The target is the CRISPR-associated endoribonuclease Cas2 from Ferroacidibacillus organovorans, and the binder is a 119-residue nanobody.

Target sequence: MAIGRSFYLICYDIRDQKRWRKCHKLLKSYGAPLQYSIFQCHLSKTTMSKLRWELSVIFAEEDSLLIAPIHDADVNRIVQWNVKNIIEKKEDRFKLF

Starting nanobody: EVQLLESGGGLVQPGGSLRLSCAASGRTSSIHMMAWFRQAPGKERELVSEIYKVGMIFYADSVKGRFTISRDNSKNTLYLQMNSLKPEDTAVYYCNAMTLEDGIVDEYWGQGTLVTVSS

Here is the predicted structure of the unmutated complex.
């Protein structure tokens, strides 16, 4: 029953503006921008594998990529200031009575 | 259309090293990604490492820091250097390639090579 998803920060440094825009558009379909070239995503391992493939089609050898998984317990510990799309753990369907 | 042939498997002591090779032949120019997978007895096949045409590399958590994927494009050969081997690494190791041509993706597998880590 468990479809495990993890939070990821996806940071990229792309030297070509056309490739940069393609990467940005792709990542908007998976998550939300945090900074100019940094996205948050909440994805399963299977979906992350698909994203790695799609990024590899866009990237050139001079580009760089960081994909940082964030453990669920640490998401709410992230210090955020002046962030457009705040990182937060999604509301759990589990209810306290 | 792509043929993959693994070699380099064998019996090794814990803490030892092995280097696996995978020779690719056929329409190798369309290869976009090559990977190593492994399957231990009674377990599902699992991804070990990927290397993409552009040079991106991924490692599974269980092997990161111990295994190194690399390739020699002049020989169309993929390598997996396996250091600090553990009994848990015992598995059949498979070479995998994915091609991309005109938006069409195809996947190819080798026959596998057995790695046994045992004292």
């Amino acid at each position: 029953m468990a479809i495990g998803r993890s939070f990821y920060l996806i940071c990229y440094d792309i030297r070509d503006q056309k490739r940069w825009r393609k990467c940005h558009k792709l990542l908007k379909s998976y998550g939300a921008p945090l900074q100019y070239s940094i996205f948050q995503c909440h994805l399963s391992k299977t979906t992350m594998s698909k994203l790695r493939w799609e990024l590899s089609v866009i990237f050139a050898e001079e580009d760089s990529l960081l994909i940082a998984p964030i453990h669920d317990a640490d998401v709410n510990r992230i210090v955020q200031w002046n962030v457009k799309n705040i990182i937060e753990k999604k509301e759990d369907r589990f209810k306290l009575f | 259309e792509v043929q993959l042939l693994e070699s380099g498997g064998g019996l090794v002591q814990p803490g030892g090293s092995l280097r696996l090779s995978c020779a690719a032949s056929g329409r190798t120019s369309s290869i976009h990604m090559m990977a190593w997978f492994r399957q231990a007895p009674g377990k599902e096949r699992e991804l070990v490492s990927e290397i993409y045409k552009v040079g991106m590399i991924f490692y599974a958590d269980s092997v990161k820091g111990r295994f190194t994927i690399s390739r020699d494009n002049s020989k169309n050969t993929l390598y997996l250097q396996m250091n600090s081997l553990k009994p848990e690494d015992t598995a059949v190791y498979y070479c995998n390639a994915m091609t991309l041509e005109d938006g069409i993706v195809d996947e190819y597998w080798g026959q596998g090579t057995l790695v046994t880590v045992s004292s």

The site centers on a target helix carrying Arg52, Trp53, Ser56 and Val57, with Leu65 on a nearby strand. The nanobody meets it with all three CDR loops, and its Glu50 forms a salt bridge with the target's Arg52. Numbering is sequential along each chain, and mutations always refer to the binder.

All structures here, and all verdicts on binding, are computed rather than measured. Each variant is built on and compared with the incumbent, the best design so far.

## Variant 1: Phe58Met

Phe58, in CDR2, lies against the target's Arg52. Methionine here is computed to be strongly unfavorable, and the variant is dropped. No reliable complex emerges, so we can only infer that the arginine prefers a flat ring to a flexible chain.

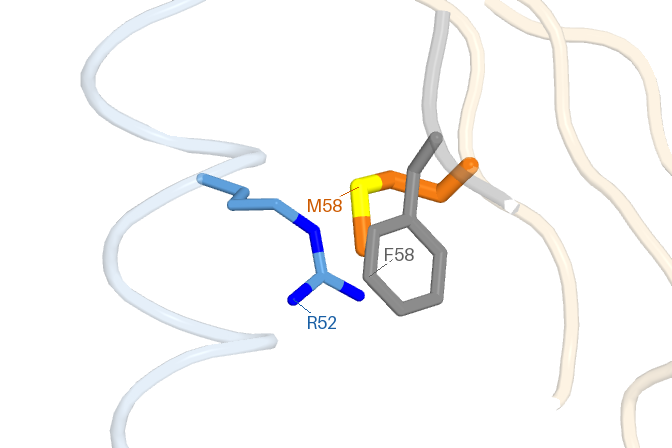
Phe58Met beside target Arg52, with the old side chain gray, the new one orange and target residues blue. In every panel, a dashed line is a polar contact in that particular model; only those that persist from model to model count as bonds in the text.

## Variant 2: Met98Lys/Val105Gln

Both CDR3 residues touch the target's Trp53. The double mutant is expected to be a stronger binder and becomes the incumbent. Lys98 and Gln105 still contact the indole, whose partly exposed ring may suit long side chains with polar tips, though neither mutation can be credited alone.

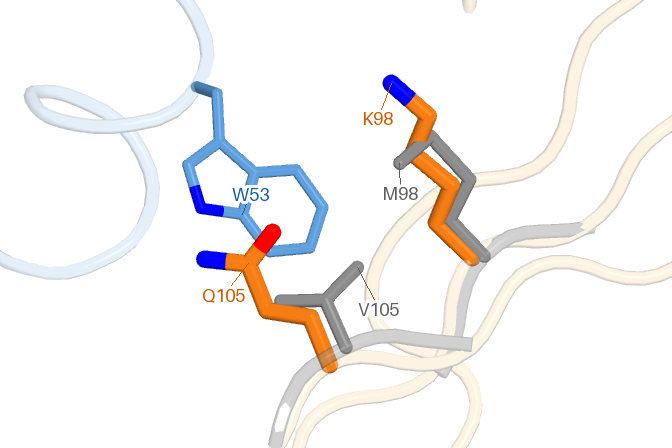
Met98Lys/Val105Gln around target Trp53.

## Variant 3: Tyr52Lys

The binder's Tyr52, in CDR2, rests on the target's Arg52, Trp53 and Ser56. With lysine we expect a much weaker binder, and tyrosine stays. The model finds no dependable pose; plausibly, losing the ring and putting a positive charge beside the arginine both hurt.

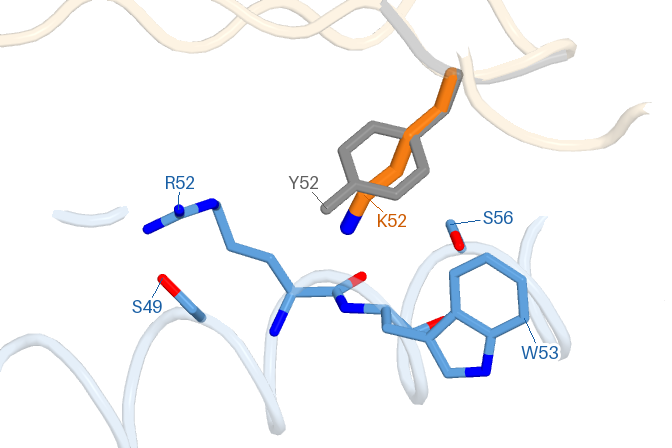
Tyr52Lys laid onto the earlier design's pose, with target Ser49, Arg52, Trp53 and Ser56.

## Variant 4: Met56Tyr

Met56 of CDR2 contacts the target's Ser56 and Leu65. The mutation is computed to be unfavorable and is not kept. Tyrosine keeps Leu65 and trades Ser56 for Phe59, while the binder's His32 and Gln105 gain hydrogen bonds to the target's Ser56 backbone and Trp53, respectively. These contacts do not explain the loss.

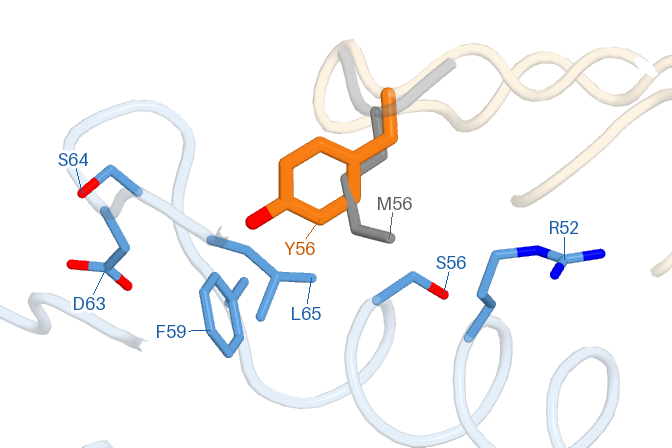
Met56Tyr near target Ser56, Phe59 and Leu65.

## Variant 5: Phe58Tyr

This adds a hydroxyl to the ring lying on the target's Arg52. Predicted binding is essentially unchanged, so the incumbent stands. Tyrosine makes the same contact, suggesting that the ring matters and the hydroxyl adds little.

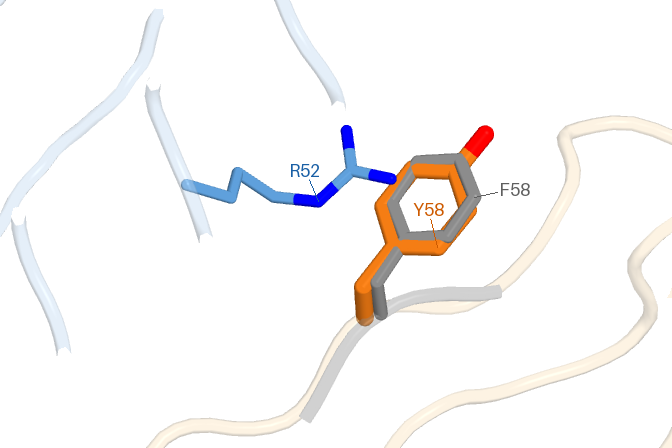
Phe58Tyr beside target Arg52.

## Variant 6: Tyr52Arg

Arginine replaces the tyrosine spanning the target's Arg52, Trp53 and Ser56. The change is computed to be highly unfavorable and is discarded. As with lysine, the docking is uncertain, consistent with repulsion from the target's arginine and a missing aromatic surface.

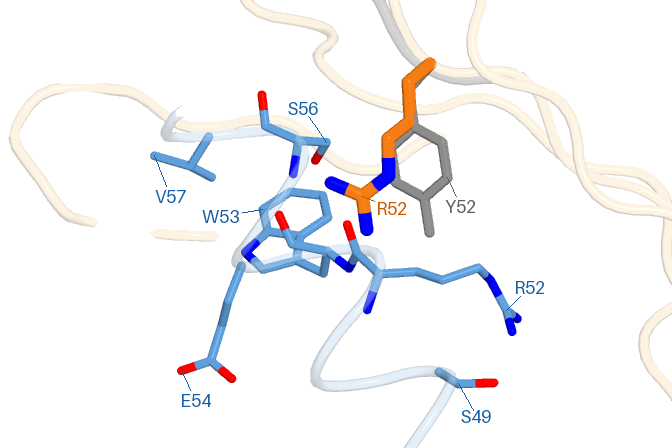
Tyr52Arg laid onto the earlier design's pose, with target residues including Arg52, Trp53 and Ser56.

## Variant 7: Tyr52Phe/Phe58Ile

Both original rings touch the target's Arg52, and Tyr52 also meets Trp53 and Ser56. This pair is expected to give a weaker binder and is set aside. Ile58 still reaches the arginine, but Phe52 does not, and the binder's Val54 leaves target Ser56. Poorer aromatic cover of the arginine may be responsible, though the mutations cannot be separated.

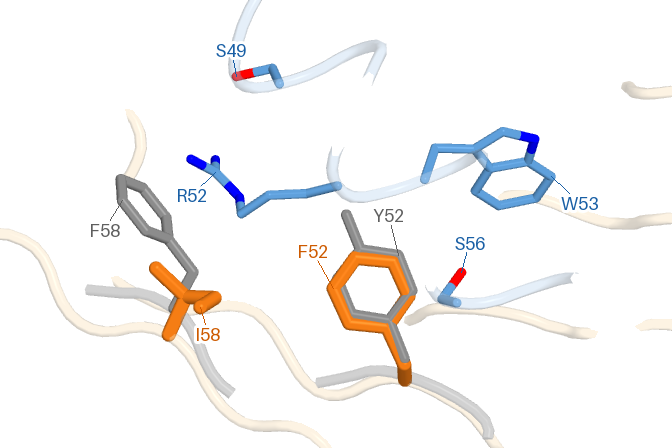
Tyr52Phe/Phe58Ile with target Ser49, Arg52, Trp53 and Ser56.

## Variant 8: His32Ser/Lys98Arg

His32, in CDR1, touches the target's Trp53 and Val57 and hydrogen-bonds to Ser56; Lys98 lies on Trp53. A much weaker binder is predicted, so both original residues stay. Arg98 keeps its contact, but Ser32 offers only a hydrogen bond to Trp53. Elsewhere, the binder's Met56 loses target Leu65 and its Leu100 loses Trp53. Thinner packing probably outweighs a new hydrogen bond from binder Glu50 to target Ser49.

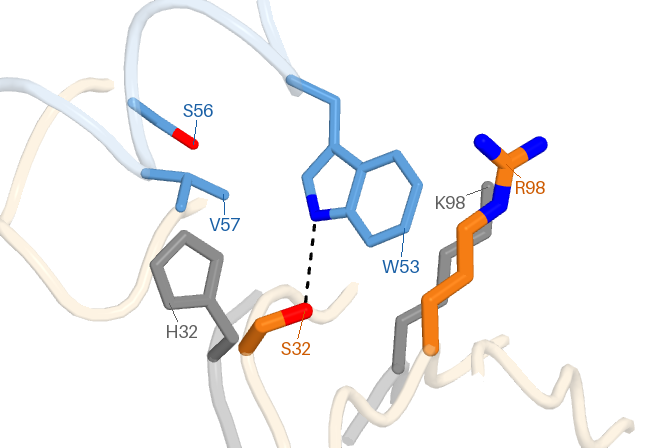
His32Ser/Lys98Arg with target Trp53, Ser56 and Val57.

## Variant 9: Lys98Tyr

Lys98 sits against the target's Trp53. Tyrosine is computed to be unfavorable, and lysine remains. The new ring still touches the indole, but the binder's Val54 loses target Ser56. Perhaps a flexible, positively charged chain suits the tryptophan better than a rigid ring.

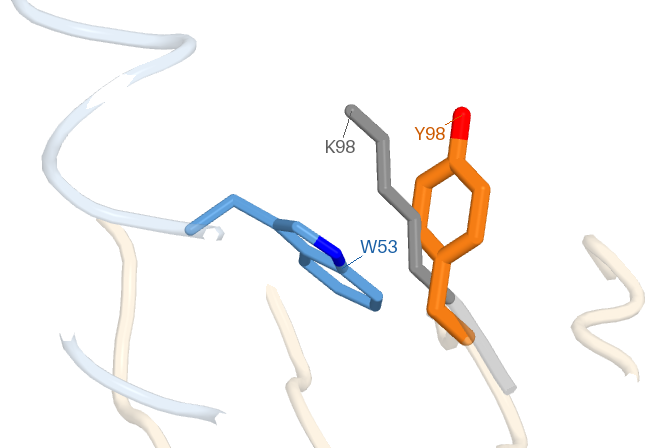
Lys98Tyr beside target Trp53.

## Variant 10: Tyr52Trp

Tryptophan replaces the tyrosine on the target's Arg52, Trp53 and Ser56. This variant is expected to be a stronger binder and takes over as incumbent. The indole keeps Arg52 and Ser56, gives up Trp53, and reaches Leu55, Phe59 and Leu65, a hydrophobic patch that likely explains the gain.

The binder adjusts around it. Val54 moves onto target Ala60 and Gln105 hydrogen-bonds to Trp53, while His32 loses its hydrogen bond to Ser56, and Val54 and Met56 no longer touch that serine.

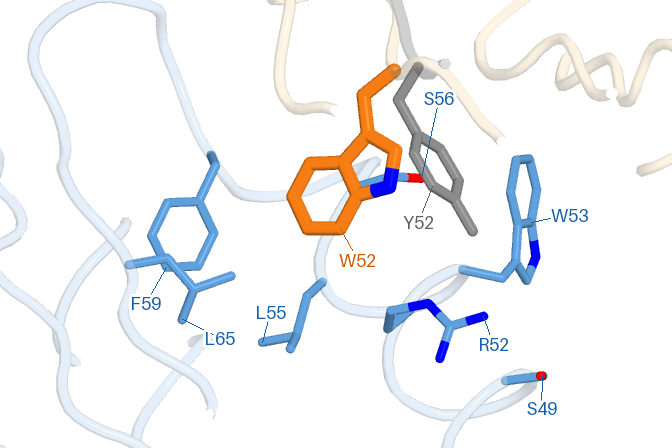
Tyr52Trp with target residues including Arg52, Leu55, Ser56, Phe59 and Leu65.

## Variant 11: His32Asn/Trp52Phe

His32 contacts the target's Trp53 and Val57, while Trp52 stretches from the target's arginine to the hydrophobic patch. Together the mutations are computed to be unfavorable, and neither is kept. Asn32 hydrogen-bonds to Ser56 but loses Val57, and Phe52 retreats to the target's Arg52, Trp53 and Ser56. Leaving the patch is a likely cost, although it is not isolated here.

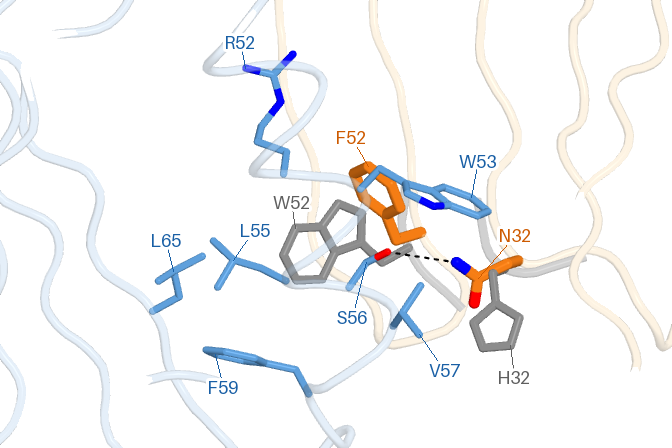
His32Asn/Trp52Phe with target residues including Trp53, Leu55, Val57, Phe59 and Leu65.

## Variant 12: Met33Tyr

Met33, in CDR1, touches the target's Trp53. Tyrosine is computed to be about neutral, so methionine stays. The contact persists, suggesting that either bulky side chain can cover this part of the indole.

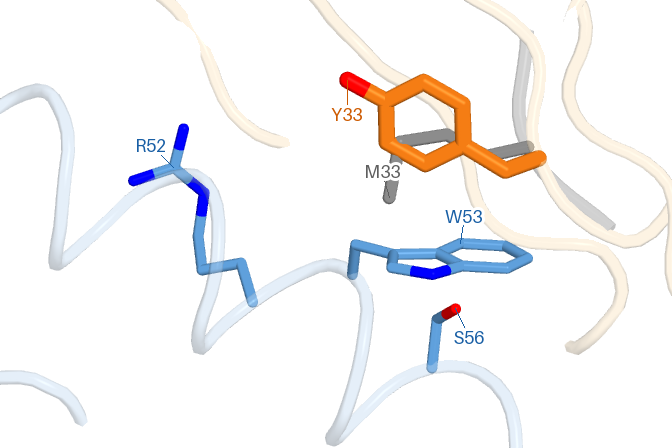
Met33Tyr with target Arg52, Trp53 and Ser56.

## Variant 13: Val54His/Thr99Ile

Val54 of CDR2 rests on the target's Ala60, and Thr99 of CDR3 only grazes Trp53. The result is expected to be a far weaker binder, leaving the incumbent in place. His54 touches Ala60 and Glu61, Ile99 stays peripheral, and the binder's Met56 regains target Leu65. The contacts reveal neither the cause nor which mutation is responsible.

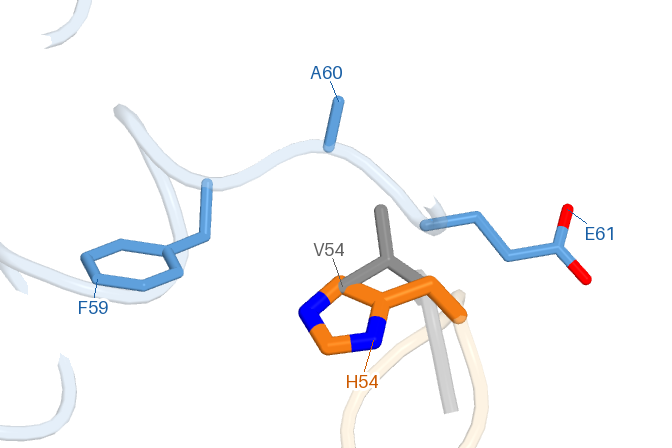
Val54His beside target Phe59, Ala60 and Glu61.

## Variant 14: Phe58Trp/Leu100Met

Phe58 lies on the target's Arg52, and Leu100 of CDR3 on Val57. The pair is computed to be favorable and is carried forward. Trp58 stays on the arginine, Met100 spans Trp53 and Val57, and the binder's Val54 picks up target Glu61. A broader ring for cation–π contact and methionine's longer reach could each contribute.

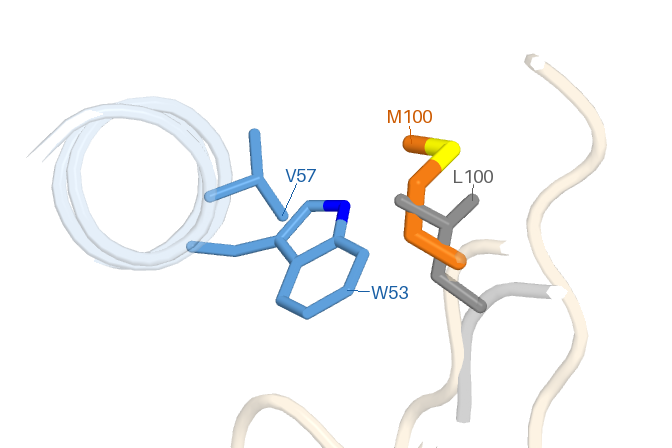
Leu100Met with target Trp53 and Val57.

## Variant 15: His32Gln/Lys98Arg

His32 touches the target's Trp53 and Val57, and Lys98 touches Trp53. Expected binding is about the same, and the incumbent stands. Both new residues contact Trp53, though Gln32 misses Val57. Since arginine seems tolerated here, serine becomes the likelier culprit in variant 8, although the backgrounds differ.

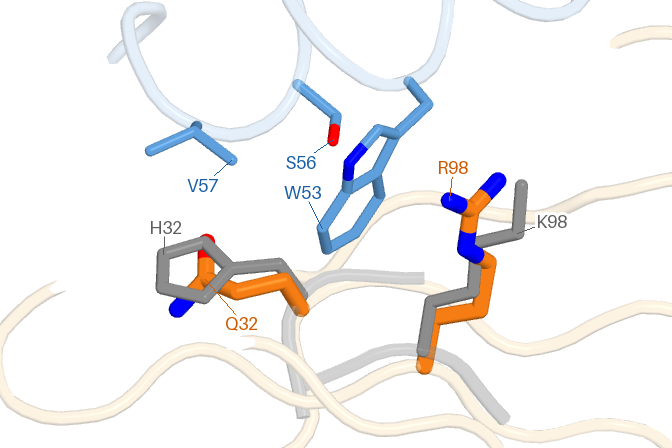
His32Gln/Lys98Arg with target Trp53, Ser56 and Val57.

## Variant 16: Val54Asn/Trp58Gly

Val54 lies along the target's Phe59, Ala60 and Glu61 loop, and Trp58 covers Arg52. These mutations are computed to be very unfavorable and are rejected. No trustworthy pose is obtained. Removing the ring at 58 fits the earlier losses there, but a polar residue at 54 may also contribute.

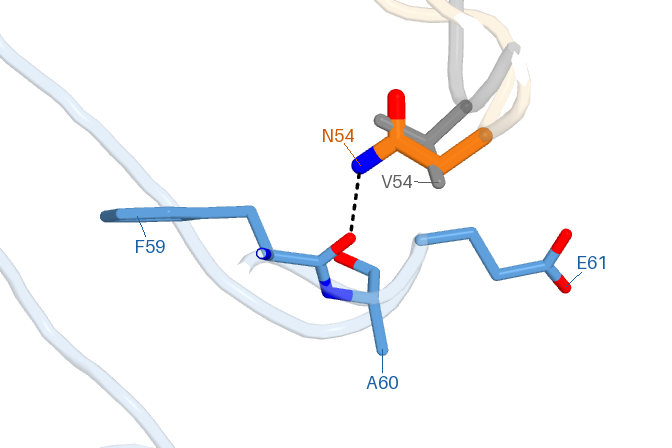
Val54Asn beside target Phe59, Ala60 and Glu61.

## Variant 17: Trp52Tyr

The binder's Trp52 contacts the target's Arg52, Leu55, Ser56, Phe59 and Leu65. Restoring tyrosine is expected to make a much weaker binder, so tryptophan stays. Tyrosine returns to the target's Arg52, Trp53 and Ser56, and His32 regains its hydrogen bond to Ser56, but Gln105 loses its bond to Trp53. This single mutation supports the inference that reaching the hydrophobic patch matters.

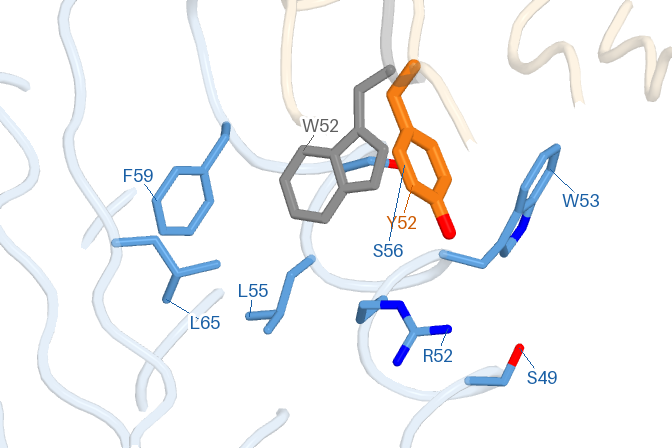
Trp52Tyr with target residues including Arg52, Trp53, Leu55, Phe59 and Leu65.

## What the target wants

The best design is variant 14, carrying Tyr52Trp/Phe58Trp/Met98Lys/Leu100Met/Val105Gln. Its modelled interface is confident, and it is expected to be a much stronger binder than the starting nanobody.

Final sequence: EVQLLESGGGLVQPGGSLRLSCAASGRTSSIHMMAWFRQAPGKERELVSEIWKVGMIWYADSVKGRFTISRDNSKNTLYLQMNSLKPEDTAVYYCNAKTMEDGIQDEYWGQGTLVTVSS

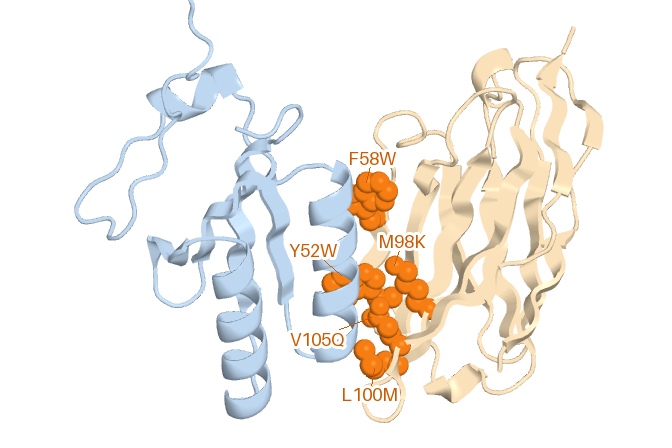
The final complex, with the target pale blue, the binder pale orange and side chains that differ from the start as orange spheres.

The predictions favor tryptophan at binder position 52, reaching the target's Leu55, Phe59 and Leu65. They also favor an aromatic ring at 58 against the target's Arg52, alongside the salt bridge from binder Glu50, which was never varied.

Around the target's Trp53, they favor substantial side chains: histidine or glutamine at 32, methionine or tyrosine at 33, lysine or arginine at 98, methionine at 100 and glutamine at 105. Several of these were only tested in pairs, as were the replacements for Val54, which remains the preferred partner for the target's Phe59 to Glu61 loop.

The predictions disfavor positive charges or smaller rings at 52, nonaromatic residues at 58, tyrosine at 56 or 98, and probably serine at 32. Overall, they favor broad packing on this helix and its neighboring hydrophobic patch over extra hydrogen bonds.